# A minibinder against a Gimesia DinB-like protein

A leucine followed by a proline, both within a helix, marks this site on a DinB-like domain-containing protein from Gimesia. The binder is a 90-residue minibinder. All structures and effects here come from computer prediction, and none is confirmed by experiment.

Target: MRSQSKWASEKLKLLESSRERLARVINRLGTEGFDRRIRDGWTVKEMLAHLAFWEETSLPVIQGMFRGGPEIPVEEWYGGTDLEIAPDAPWPDADTHNEREARWARSHTHTEVLDRLQNARQLLMNVTASVTDEEGDGQIGQHLTEMFHHTDSHLAELESIAVS

Starting binder: MEYLPISLTIESFNKYKKRIAEQEDYYPRRSFYLAFGIWQLARYFAEEYGDEEAKEIKRLAEEVLRYLLEKYGKKYEDFKEVIEYVKENR

Here is the predicted structure of the unmutated complex.
């Protein structure tokens, strides 16, 4: 059990490459680049907080649902239906979570946002390192692969604007 | 970034404590399961790699779980089941 699985070893190489790409993008954009807009309504800073939030979600989903803890309804992994601030809202969808995280980003410094994302990336790597080949062939591997793709698509967006 | 041990650190855990403190009002259940997930991951690194820092993080994560149970456990009945699991697998 001390040996890292083949699945984990392969994905950690991808995540390290992703981390290096992110570092290059951040260096190229510089401090001024954090306020640049990717799209109407989103700044780079807001995008980075968005990535951190969703990468952080890997942990409760993987560790809480797939690894022998009590069963939790999937819709409750992401914050549930009983938000104290919006108790009469429908079960929050991705847009609701994204807006809350964009608001968090606007109230925090570039350094704080980057630090949160770097910590979230480290957590994702730790989760990935713990995945066995059997788990990698199942729902855990599927969830993590979808998370890797989500991050990669936004990273490609950031790389595009960093060239401009 | 090194292949194993990619370990949790107390510095990283303290950053997650900060995130939990910032979001627990919005996301009490997410906050609880983030702490539980860290506990399980720390347990993994402590058991599989003998990581002493992970042993301490496991203990600290359990403290966060107990705090969140105390504060939100009447609303979220599943928190009690998680704490019993933690006690049985400490």

Each variant is built on and compared with the reference, the best design up to that point. Substituted residues belong to the binder, and the partners they contact belong to the target.

## The surface around the target's Leu59 and Pro60

The first variant changes leucine 34 to phenylalanine and tyrosine 85 to glutamate. Leu34 rests against Leu59, and Tyr85 against Gly68. The pair is predicted to bind better and becomes the reference. Phe34 reaches Glu56, Leu59 and Leu123, while Glu85 has no lasting partner. The larger ring probably covers this mostly nonpolar patch more fully, though neither substitution is tested alone.

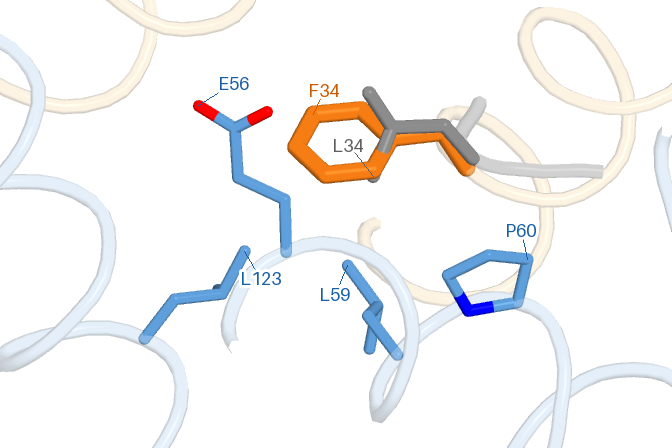
Leucine 34 to phenylalanine beside Glu56, Leu59, Pro60 and Leu123, with the old side chain gray, the new one orange and target residues blue. Here and below, any dashes link polar atoms that lie close in one sampled model; the discussion ignores those that don't recur across predictions.

Next come arginine 29 to isoleucine, arginine 30 to histidine and tyrosine 33 to phenylalanine. Arg29 grazes Thr81, and Tyr33 lies over Pro60 and Gly64. Arg30 forms a salt bridge with Glu56 and hydrogen bonds to Thr57 and the Phe53 backbone. This variant is expected to be a weaker binder and is dropped. The binder shifts, with Ile29 just reaching Ala89, His30 meeting Pro60 and Trp91, and Phe33 keeping the tyrosine's partners. Losing the polar bonds of Arg30 may contribute.

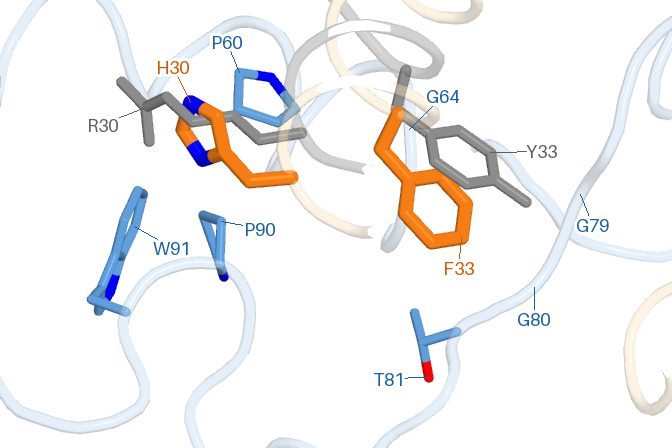
Arginine 30 to histidine and tyrosine 33 to phenylalanine near the target's Pro60, Gly64 and Trp91.

Another variant takes tyrosine 27 to aspartate and tyrosine 33 to asparagine. Tyr27 touches Phe53, His97 and Arg100 and hydrogen bonds to His97, while Tyr33 covers Pro60 and Gly64. The combination is predicted to be harmful, so the reference stands. Asp27 finds no stable contact, and Asn33 touches Pro60 and bonds to the Pro70 backbone. The binder moves, and its Arg30 loses the Glu56 bridge. Small polar groups probably cannot replace the surface of two rings.

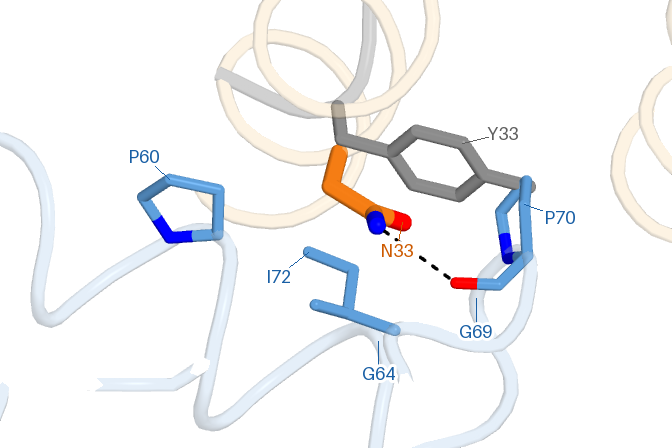
Tyrosine 33 to asparagine among the target's Pro60, Gly64 and Pro70.

Arginine 19 to valine, arginine 30 to threonine and phenylalanine 36 to tyrosine come together. Both arginines pair with Glu56, Arg19 also pairs with Glu101, and Phe36 touches Gly64. The variant is much less likely to bind, by the model, and is discarded. Val19 and Thr30 only brush the target, while Tyr36 stays on Gly64. Leaving the acidic Glu56 without either arginine is a plausible cost.

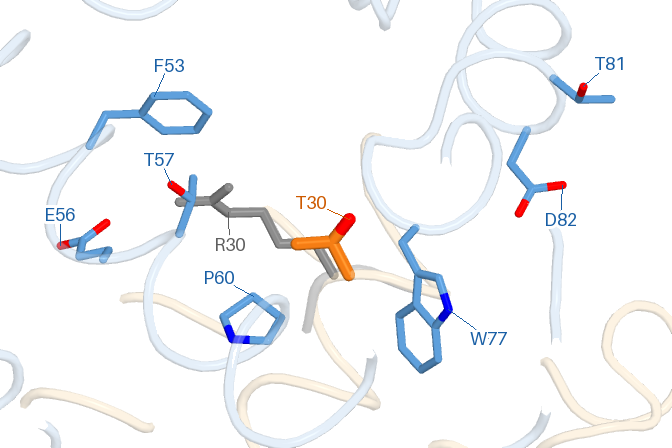
Arginine 30 to threonine near the target's Phe53, Glu56, Thr57, Pro60 and Trp77.

## The target's Asn119 helix and neighboring surfaces

The following variant changes tyrosine 16 to phenylalanine, tyrosine 33 to arginine and tyrosine 49 to phenylalanine. Tyr16 and Tyr49 hydrogen bond to the backbones of Asn119 and Arg2 respectively, and Tyr33 sits on Pro60 and Gly64. It is predicted to bind far worse and is not kept. Both phenylalanines stay beside those partners but lack the hydroxyl to bond, and Arg33 lies along Pro60 and Ile72. The missing bonds, a charge against nonpolar residues, or both may be responsible.

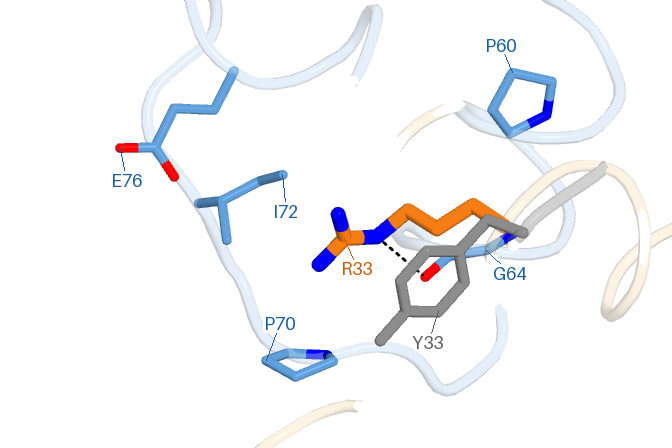
Tyrosine 33 to arginine near the target's Pro60, Gly64 and Ile72.

Lysine 15 to threonine is paired with phenylalanine 45 to tyrosine. Lys15 bridges to Asp115 and touches Asn119, while Phe45 leans on Asn126. These substitutions are expected to hurt considerably, and the reference stays. Thr15 keeps only Asn119, and Tyr45 adds a hydrogen bond to Asn126. Threonine may be too short to provide either a salt bridge or broad contact, and the binder's Tyr49 also loses its bond to Arg2.

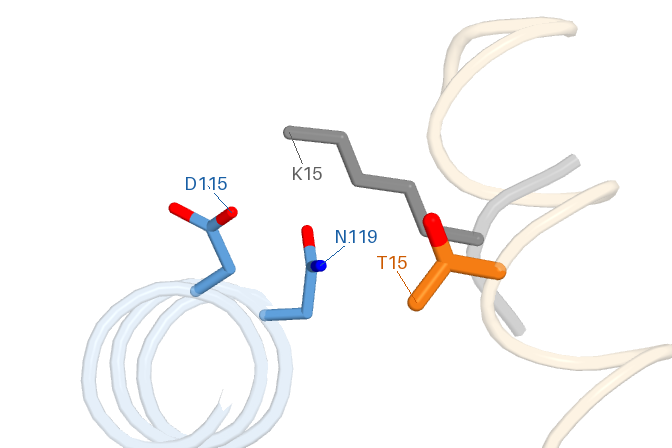
Lysine 15 to threonine beside the target's Asp115 and Asn119.

Serine 12 to leucine comes with glutamine 40 to arginine. Ser12 has no consistent partner in the reference, and Gln40 bonds to the Gln63 backbone. This variant is expected to be a stronger binder and becomes the reference. Leu12 settles against Asn119, Gln122 and Leu123, and Arg40 bonds to the backbones of Gln63 and Arg67. The binder's Tyr16 now bonds to Glu56 and the Ala120 backbone. Leucine likely fills unused space, while arginine's length suits reaching backbone carbonyls.

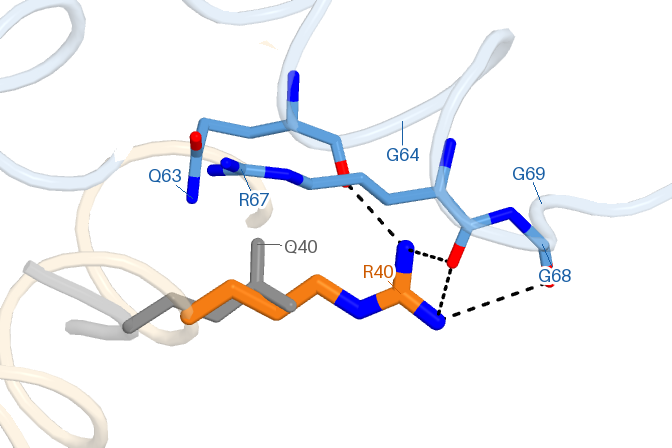
Glutamine 40 to arginine beside the target's Gln63, Arg67 and Gly68.

The next substitutions are leucine 4 to lysine, lysine 15 to tyrosine and tyrosine 26 to glutamate. The old residues contact Gln4, Asp115 and Asn119, and Arg100, respectively. Together they are predicted to be helpful, and all are carried forward. Tyr15 lies against Arg116 and Asn119, while Lys4 and Glu26 make no persistent contact. The binder's Leu8 gains a backbone bond to Asn126, and its Arg30 bonds to the Gly79 backbone. A ring along Arg116 may compensate for the lost salt bridge, but its share is unknown.

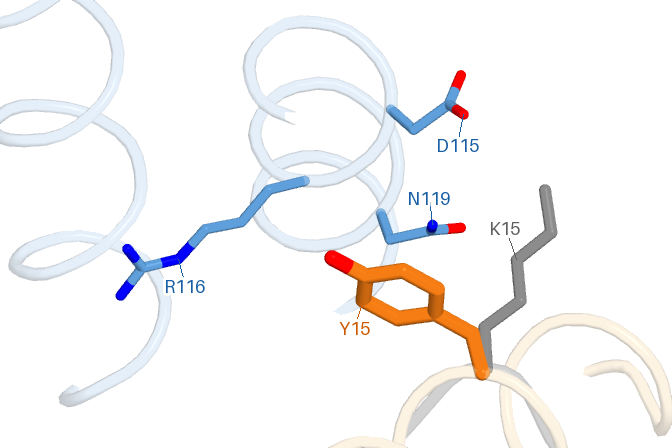
Lysine 15 to tyrosine beside the target's Asp115, Arg116 and Asn119.

## The binder's opening loop and first two helices

Tyrosine 3 to phenylalanine accompanies arginine 30 to tyrosine. Tyr3 skims Met125, and Arg30 bonds to Gly79 while sitting near the like-charged Arg100. The change is predicted to be harmless but no gain, so it is not adopted. Phe3 skims Gln4, and Tyr30 rests on Pro60 and Pro92. New packing and relief from repulsion may offset the lost bond, suggesting that arginine is not essential here in this reference.

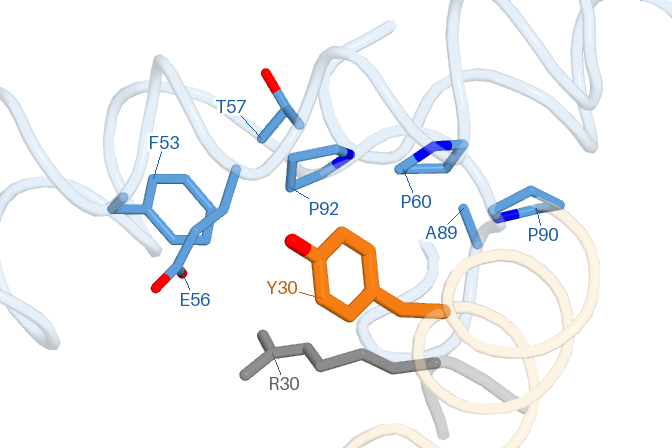
Arginine 30 to tyrosine near the target's Pro60 and Pro92.

Serine 7 to glutamine is combined with leucine 12 to phenylalanine. The Ser7 backbone bonds to Gln122 and Asn126, and Leu12 sits among Asn119, Gln122 and Leu123. The variant is expected to be a much weaker binder and is set aside. Gln7 hardly reaches its partners, Phe12 loses Asn119, and the binder's Leu8 and Tyr16 lose their bonds to Asn126 and Glu56. Either larger side chain could be lifting the loop away.

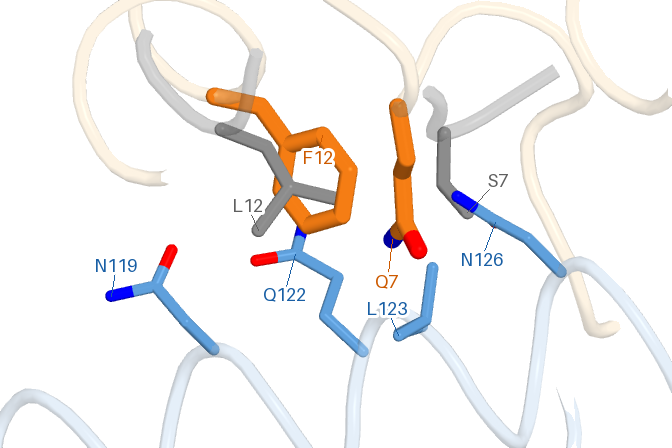
Serine 7 to glutamine and leucine 12 to phenylalanine along the target's Asn119, Gln122, Leu123 and Asn126.

Another pair is phenylalanine 36 to leucine and tyrosine 44 to isoleucine. Phe36 only grazes Gly64, and Tyr44 touches Ser130. The variant is about as likely to bind, by the model, and the reference remains. Leu36 makes no lasting contact, Ile44 meets Arg67, and the binder's Phe45 picks up Ser130. Neither ring appears essential.

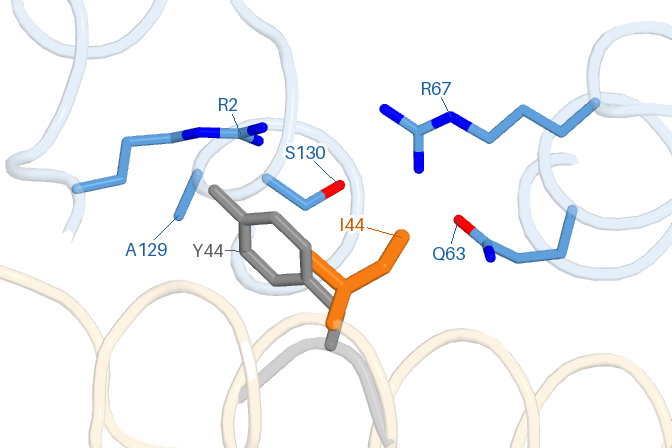
Tyrosine 44 to isoleucine near the target's Arg67 and Ser130.

Leucine 12 to serine, a reversion, comes with arginine 30 to phenylalanine. Leu12 occupies the patch by Leu123, and Arg30 bonds to Gly79. Predicted binding is far worse, and neither is kept. Ser12 loses hold of the target, and backbone bonds from binder residues 7 and 8 go too, although Phe30 contacts Phe53, Thr57, Pro60 and Trp77. Since an earlier variant tolerates a ring at 30, losing the leucine is the likelier cause.

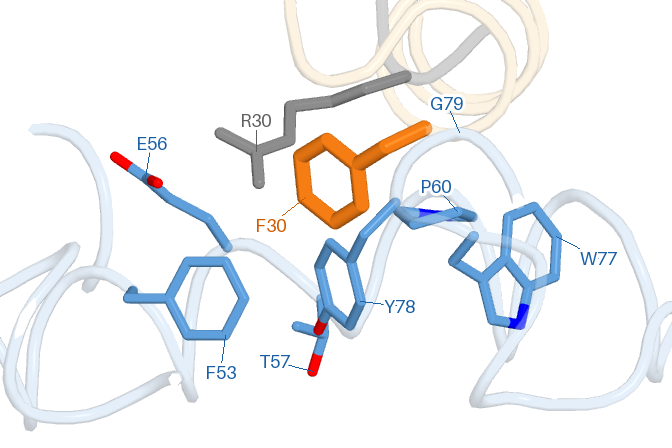
Arginine 30 to phenylalanine among the target's Phe53, Thr57, Pro60 and Trp77.

Tyrosine 33 to tryptophan joins glycine 37 to methionine. Tyr33 now nestles against Pro70, Ile72 and Trp77, and Gly37 lightly contacts Leu59 and Gln63. This is expected to hurt greatly and is not retained. Trp33 moves to Pro60 and Gln63, Met37 meets Leu59, Ile62, Gln63 and Val127, and the binder shifts. The added bulk probably displaces it, breaking bonds to the target's Glu56, Arg100 and Gln122.

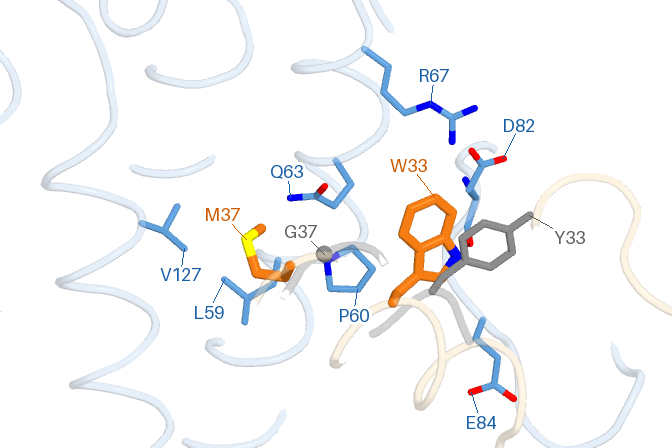
Tyrosine 33 to tryptophan and glycine 37 to methionine near the target's Leu59, Pro60, Gln63 and Val127.

Proline 5 to alanine is tried with leucine 8 to isoleucine. Pro5 brushes Asn126, to which the Leu8 backbone bonds. The variant is predicted to bind about equally well, leaving the reference in place. Ala5 loses contact and Ile8 retains very little, but the binder's Ile6 gains a backbone bond to Asn126, perhaps compensating.

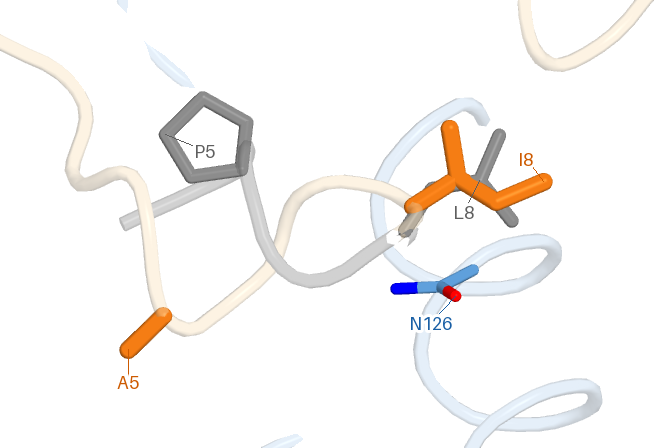
Proline 5 to alanine and leucine 8 to isoleucine by the target's Asn126, with the old binder overlaid on the new pose.

Tyrosine 15 to phenylalanine is coupled with arginine 29 to proline. Tyr15 lies on Arg116 and Asn119, and Arg29 on Glu76. The pair is predicted to be very harmful and is dropped. Phe15 keeps the same partners, Pro29 holds none, and the binder's Ser7 loses its backbone bonds. Proline may disturb the second helix, but the contacts do not settle the cause.

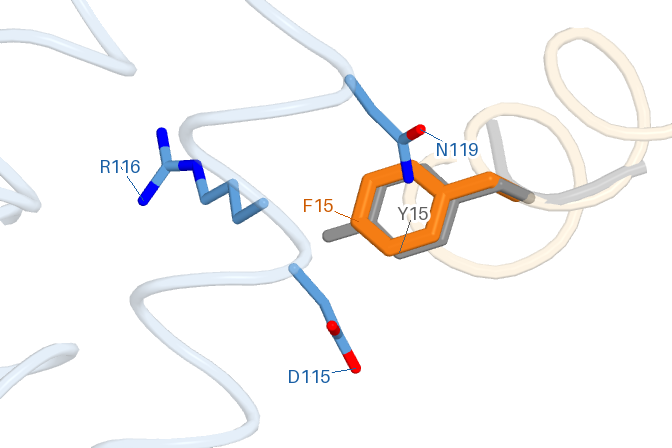
Tyrosine 15 to phenylalanine beside the target's Asp115, Arg116 and Asn119.

## The whole interface

The best design carries Lys4, Leu12, Tyr15, Glu26, Phe34, Arg40 and Glu85. It is predicted to bind far better than the start, with a confidently modelled interface.

Final binder: MEYKPISLTIELFNYYKKRIAEQEDEYPRRSFYFAFGIWRLARYFAEEYGDEEAKEIKRLAEEVLRYLLEKYGKKYEDFKEVIEEVKENR

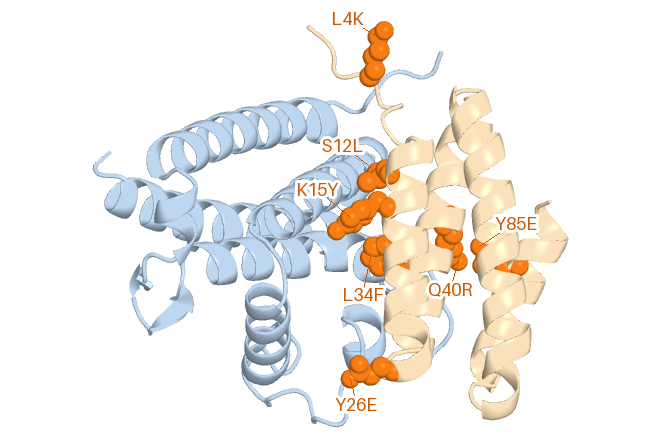
The final complex, with the target pale blue, the binder pale orange and side chains that differ from the start as orange spheres.

The predictions favor nonpolar cover of the target's Leu59 and Leu123, supplied by phenylalanine at binder position 34 and a medium-sized leucine at 12. Tyrosines suit 15, against the target's Arg116, and 33, against its Pro70, Ile72 and Trp77. Polar contacts surround these: the binder's Tyr16 and Arg19 engage Glu56, Arg40 reaches the backbone around Arg67, and the opening loop bonds to Gln122 and Asn126. Binder positions 36 and 44 appear more permissive.

The predictions disfavor shrinking 12 or 15, enlarging 7 and 12 together, crowding 33 and 37, removing both arginines at 19 and 30, and placing proline at 29. Every variant combines substitutions, so each single-position preference remains an inference.